# A minibinder against bacterial TsaE

On TsaE, a bacterial tRNA threonylcarbamoyladenosine biosynthesis protein, the binder covers an N-terminal loop, strands near both ends of the chain and an adjoining helical patch. The 67-residue minibinder pairs its own strand with those target strands and sets its helices against the surrounding surface.

Target sequence: MMNRRKITLNQQPPVITHSPAETHQWGRQFAKSLVPGTVVALYGELGAGKTHLTQGICAAFNVTEPVTSPTFTLINEYQGDLPIYHFDCYRIHSTWELIDMGAEEYFEGEGICLVEWAERVADILPPDTQHIRLEYI

Starting binder: MKKAIIEPNLDSGAMFALIVLEKAYGISLVGITQEDLDNDPELKKLFDEAYEQYEKSYKKYRELRKQ

This is the structural model for those sequences.
Amino acid sequence: MMNRRKITLNQQPPVITHSPAETHQWGRQFAKSLVPGTVVALYGELGAGKTHLTQGICAAFNVTEPVTSPTFTLINEYQGDLPIYHFDCYRIHSTWELIDMGAEEYFEGEGICLVEWAERVADILPPDTQHIRLEYI
Amino acid sequence: MKKAIIEPNLDSGAMFALIVLEKAYGISLVGITQEDLDNDPELKKLFDEAYEQYEKSYKKYRELRKQ
Repeated sequence: MMNRRKITLNQQPPVITHSPAETHQWGRQFAKSLVPGTVVALYGELGAGKTHLTQGICAAFNVTEPVTSPTFTLINEYQGDLPIYHFDCYRIHSTWELIDMGAEEYFEGEGICLVEWAERVADILPPDTQHIRLEYI
Repeated sequence: MKKAIIEPNLDSGAMFALIVLEKAYGISLVGITQEDLDNDPELKKLFDEAYEQYEKSYKKYRELRKQ
């Protein structure tokens, strides 16, 4: 039998930030690794900094409009250096809600998808999604 | 002023597995390292099982969407 892939965390070293501004700045730096078509999934409790991180990423792509979580609208679209599709899945009760609005077309497209509260839809996210978890400590 | 931990760039199966285990056992696995996992055979077994569950679920989802 061929040797099987060993299952690992495949994680980068954790980072500690000391303020919302540091979380924002981390997001700006992280964005330099993103390419068109990337899906970024954000996890963590309310207030852990997911929106600050998202704002940092959007700023790195020169988005000038206000970046706020689309909790009720589910998706906001921003135009920076490329399209950015900002999802907030906090109110999602079923992954089919996300599918019905055409999320797969966004994930397979050439923009950047930023998915807050991704734990609500984790089982339909592409395998190559970049996952980031935040928690206050 | 509160500090935050950022755990970047986990793959989808690993993230799913951590979420499943945290919910199932009411614990936090934030900041867990590969060494922590490798040194706890029971946790590693549960992690691997949850990881494989993600792989099966994602494959099944993709098959259903093709129909």

All structures and outcomes here come from computation, and none from an assay. Each mutant is built on the running best, initially the starting binder, and compared with it. Every change is in the binder.

## I6L/S12D

Binder I6 pairs its backbone with target V15 and packs against T17, W26 and L134. S12, in the binder's first helix, hydrogen-bonds to target H131 and the backbone of P126 and P127. Predicted affinity falls sharply, and no reliable pose emerges. Leucine may suit the strand less well, or aspartate may crowd the serine's site.

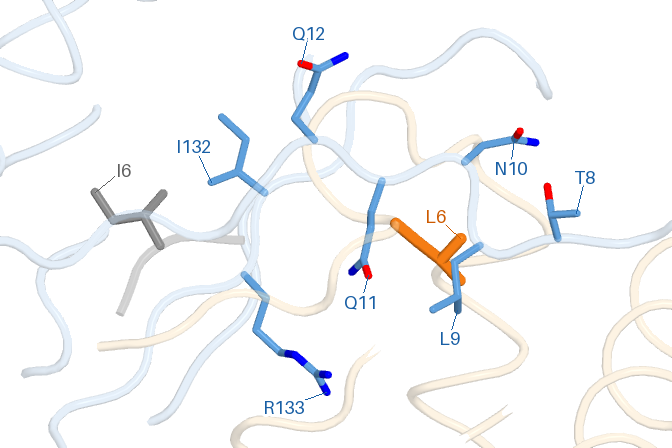
I6L with target Q11, Q12 and R133, showing the old side chain in gray, the new in orange and target residues in blue. The close-ups each come from a single predicted structure, whose polar contacts are dashed; a bond that most other predictions lack is treated as absent in the text.

## D11L/M15W

Binder loop residue D11 only grazes the target, while M15 in the first helix rests on target Y43, H131 and R133. This mutant is predicted to bind more weakly. Its placement is uncertain, so it is only an inference that tryptophan is too bulky where flexible methionine fits.

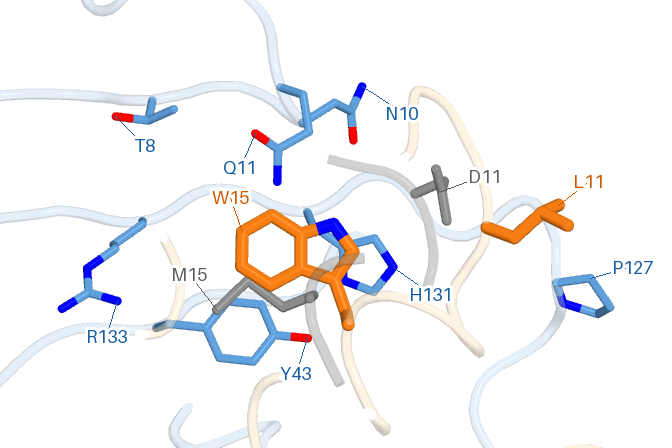
D11L/M15W with target N10, Y43, H131 and R133.

## S12Y/L37R

Tyrosine replaces the serine bonded to target P126, P127 and H131, and arginine replaces a second-helix leucine lying against target L9. The modelled interaction gets much weaker, with no dependable pose. A large ring in a tight site and a charge beside a hydrophobic residue are both plausible causes.

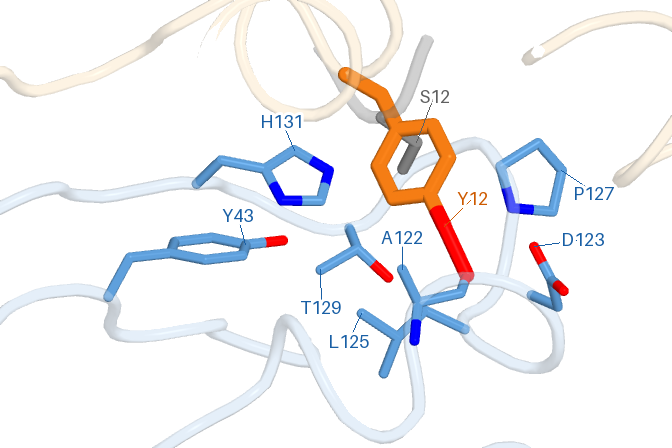
S12Y with target L125, P127 and H131.

## D48V/R62Y

In the binder's third helix, D48 touches target I7 and R62 forms a salt bridge with target E108. The mutant is expected to be a far weaker binder. It cannot be placed with confidence. Tyrosine cannot supply that salt bridge, though valine, a poor helix former, may also contribute.

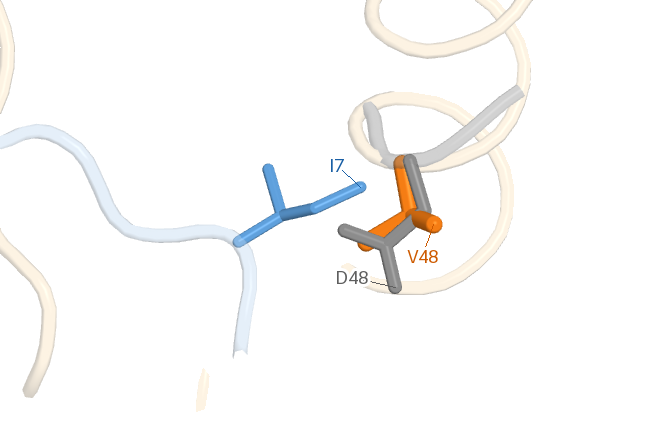
D48V beside target I7.

## E52N

Binder E52, also in the third helix, leans on target I7. With asparagine there, predicted affinity is about the same. The shorter side chain hardly reaches I7, suggesting that this contact is dispensable. The change is not kept.

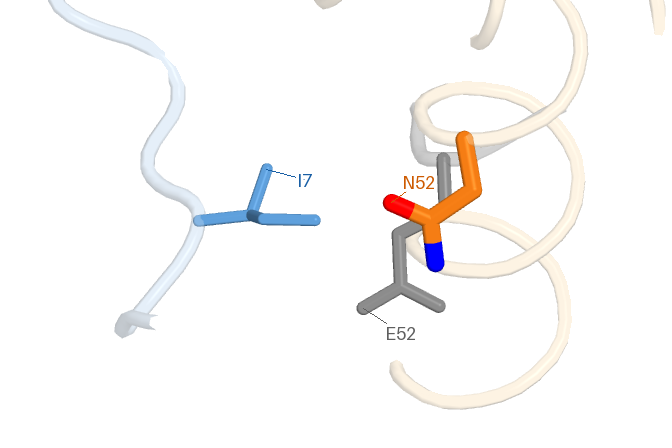
E52N beside target I7.

## I32M

Binder loop residue I32 hydrogen-bonds through its backbone to target Q11. Methionine leaves the modelled interaction essentially unchanged and is not adopted. It trades that bond for packing against target L9, while binder L10 loses its own contact there, so gains and losses may cancel.

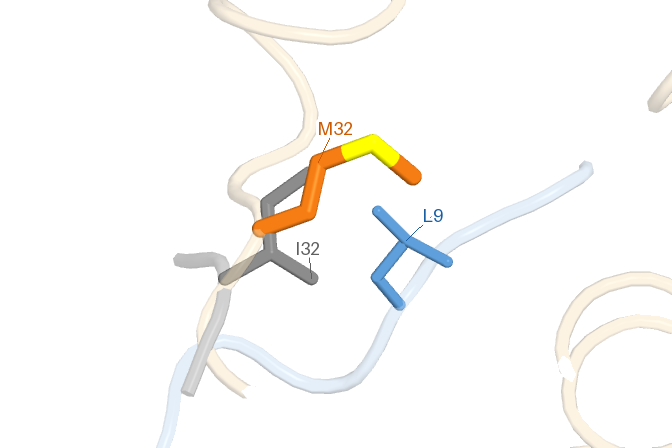
I32M next to target L9.

## Y58W

Y58 in the binder's third helix lies across target I124, P126 and P127. The mutant is predicted to bind about as tightly as the running best, which stays in place. Tryptophan keeps both prolines but loses I124, so either aromatic ring seems adequate here.

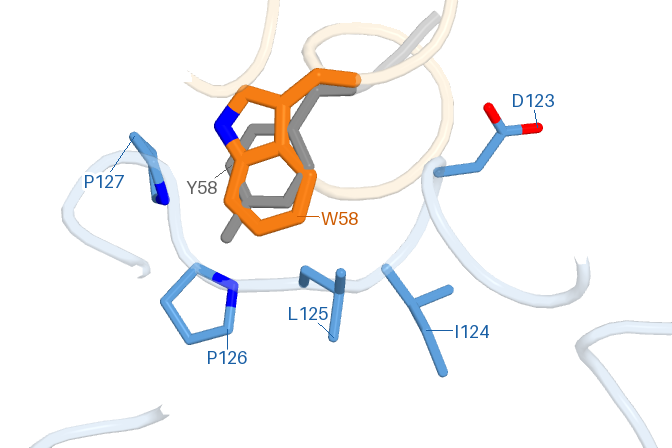
Y58W with target I124, P126 and P127.

## Y51D/Y54M

On the same helix, binder Y51 covers target I7, and binder Y54 touches target D123 and hydrogen-bonds to the L125 backbone. Predicted affinity falls when both are replaced. No trustworthy pose is available, but the loss of aromatic packing or of the hydrogen bond could be responsible.

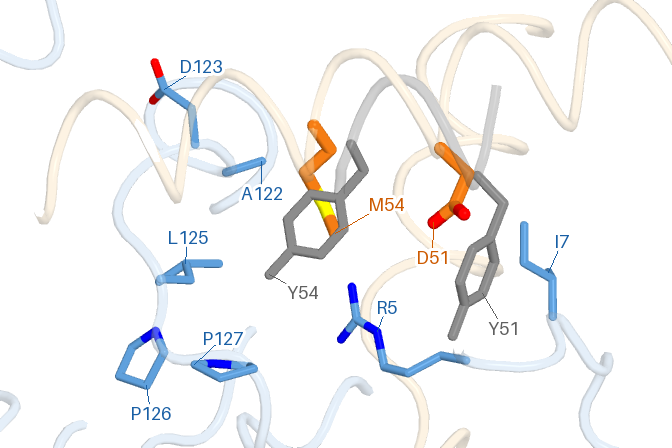
Y51D/Y54M with target I7, D123 and L125.

## N9I

N9 ends the binder's strand, touching target Q12 and pairing backbones with target H131. The modelled interaction gets much stronger, and this mutant becomes the running best. Isoleucine keeps the H131 bond and packs against target Q11. Next to it, binder L10 moves onto target Q12 and gains backbone hydrogen bonding with target N10. A β-branched side chain probably steadies the extended backbone, letting the pairing run further.

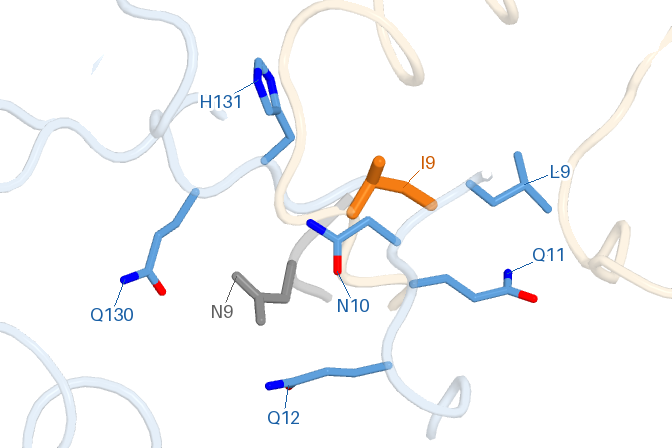
N9I among target N10, Q11, Q12 and H131.

## V30I/R65N

Binder loop residue V30 sits on target R133 and E135, and binder R65, late in the third helix, makes a salt bridge with target E104. Predicted affinity rises, so both changes are carried forward with N9I. I30 keeps the same partners, binder S28 gains a hydrogen bond to target E135, and binder N65 gives up the salt bridge. A better-seated loop may outweigh that loss, but neither change is tested alone.

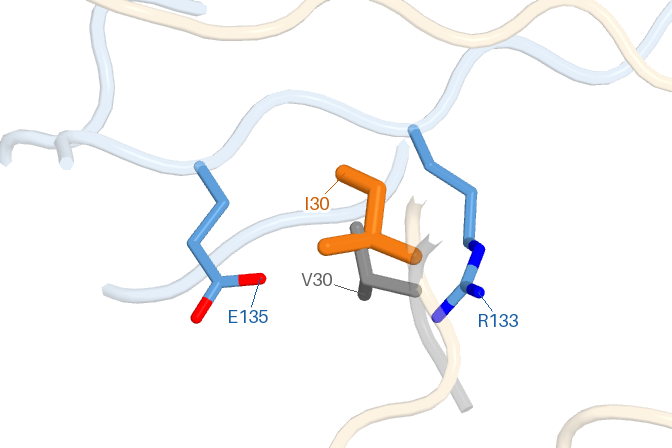
V30I against target R133 and E135.

## D11I/D48F

In the running best, binder D11 hydrogen-bonds to target N10, and binder D48 still touches target I7. This mutant is predicted to bind far more weakly and has no reliable pose. Both aspartates have now twice been made hydrophobic in mutants with lower predicted affinity. They may need to stay polar, although another change is present each time.

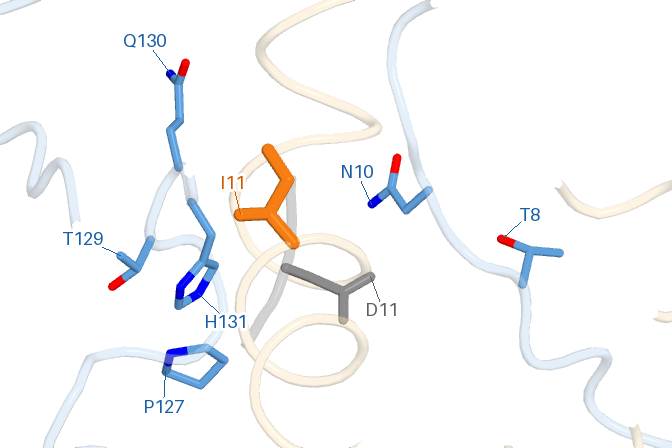
D11I with target N10, Q130 and H131.

## A4V/L10N

Binder A4 pairs backbones with target T17. Binder L10 does likewise with target N10 and also touches Q12. Predicted affinity barely moves, and neither change is kept. Both backbone bonds survive, with valine adding contacts to target L134 and Y136 and asparagine losing Q12. The effects may offset each other, or the backbone may matter most here.

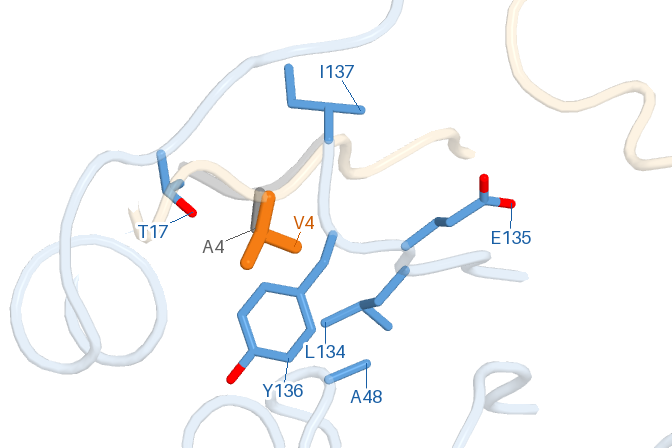
A4V with target T17, L134 and Y136.

## P8S/L29T

P8 in the binder's strand packs against target Q12 and W26 and shares a backbone bond with Q12. Binder loop residue L29 only brushes target R133. A much weaker binder is expected, and its position is unresolved. Losing the proline ring against W26 seems the likelier cause, though the changes are not separated.

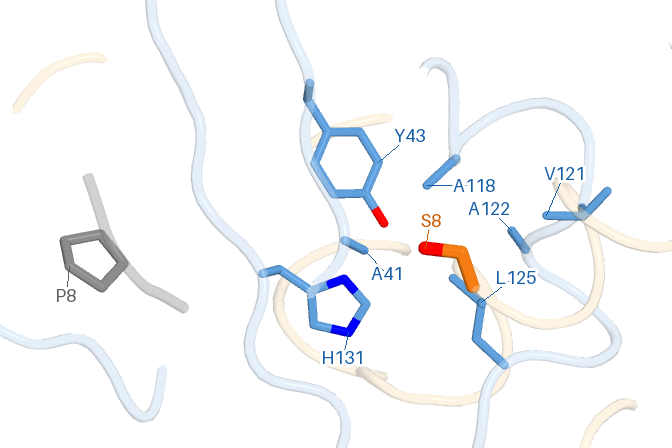
P8S with target Y43, A122 and H131.

## I5E

Binder strand residue I5 lies among target P14, E135 and I137, with its backbone bonded to E135. This single change makes the modelled interaction far weaker, leaving no credible pose. Glutamate probably disrupts the hydrophobic packing and brings a negative charge close to that of E135.

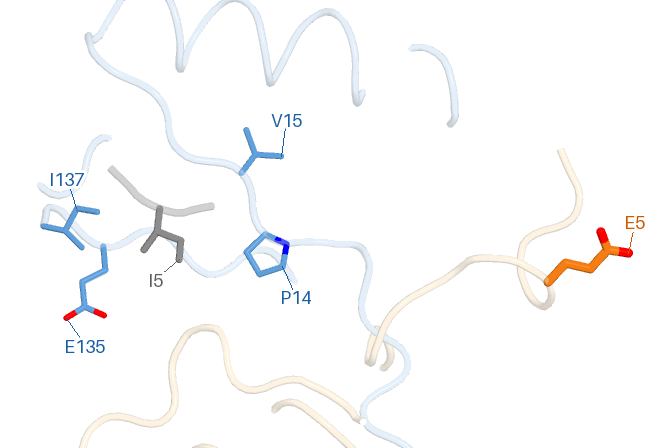
I5E among target P14, E135 and I137.

## K3L/Y61R

Binder K3, just before the strand, touches target I16, H18 and I137. Binder Y61, in the third helix, contacts target I99, E104 and I124 and hydrogen-bonds to E104. The mutant is predicted to bind more weakly. Leucine preserves the lysine's contacts, whereas arginine retains only I124, which binder Y58 no longer touches. That points to the lost tyrosine without isolating it.

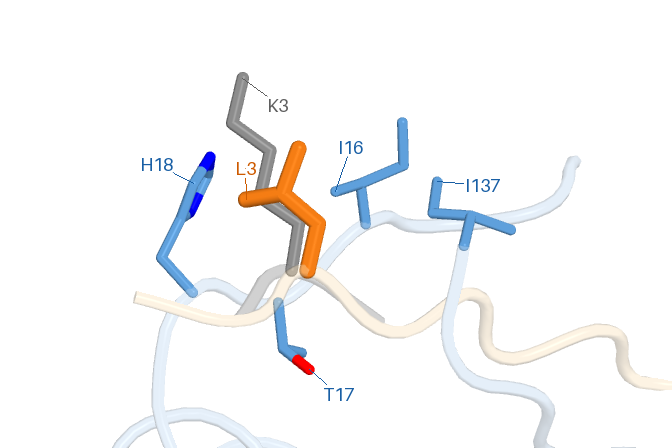
K3L with target I16, H18 and I137.

## I9Q

Binder I9 rests against target Q11 and holds the backbone bond to target H131. With glutamine, predicted affinity falls steeply. The pose shifts: Q9 hydrogen-bonds to target Q130 instead, and binder K3 loses its backbone pairing with target I137. The long polar side chain may draw the strand out of position. Polarity alone seems insufficient, since the original asparagine keeps the H131 bond.

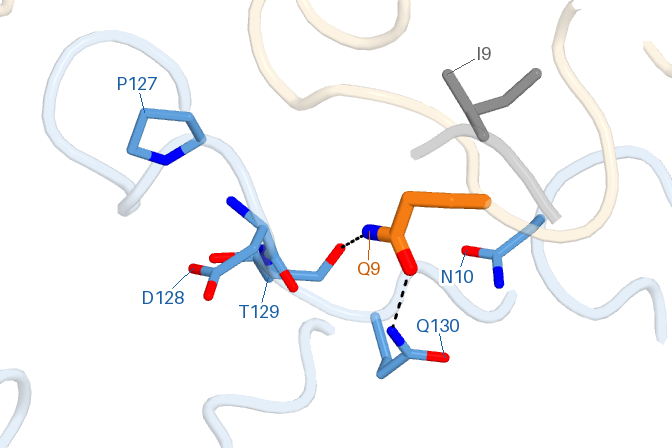
I9Q with target N10, T129 and Q130.

## N9I/V30I/R65N

The best design overall carries these three changes and is predicted to bind far more tightly than the starting binder, with a confidently modelled interface.

Final binder: MKKAIIEPILDSGAMFALIVLEKAYGISLIGITQEDLDNDPELKKLFDEAYEQYEKSYKKYRELNKQ

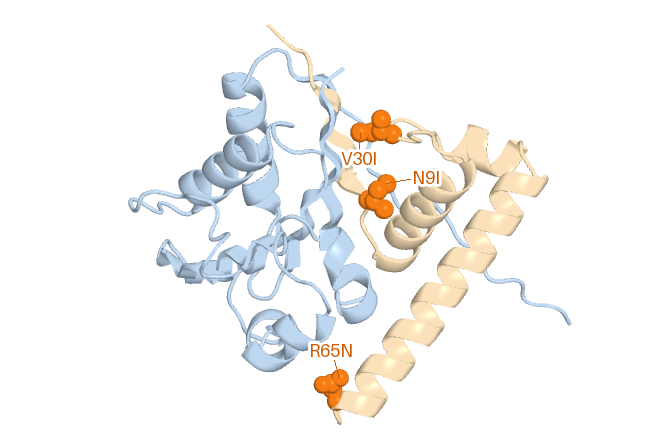
The final complex, with the target pale blue, the binder pale orange and the N9I/V30I/R65N side chains as orange spheres.

The predictions favor a binder strand that pairs with target V15 and T17 on one side and H131, R133 and E135 on the other. The clearest preferences are for isoleucine at binder positions 5 and 9. Paired changes also suggest keeping binder I6 and P8 against target W26, a small hydrogen-bonding S12, a flexible M15, and I30 over target R133 and E135.

Further along the binder, the predictions favor hydrophobic L37 against target L9 and aromatic rings at positions 51, 54, 58 and 61, again mostly on evidence from paired changes. Binder positions 4, 10, 32 and 52 tolerate the replacements tried. They argue most strongly against glutamate at position 5 and glutamine at 9, and more tentatively against bulk or charge at 12, hydrophobic residues at 11 and 48, and removing the salt bridge between binder R62 and target E108.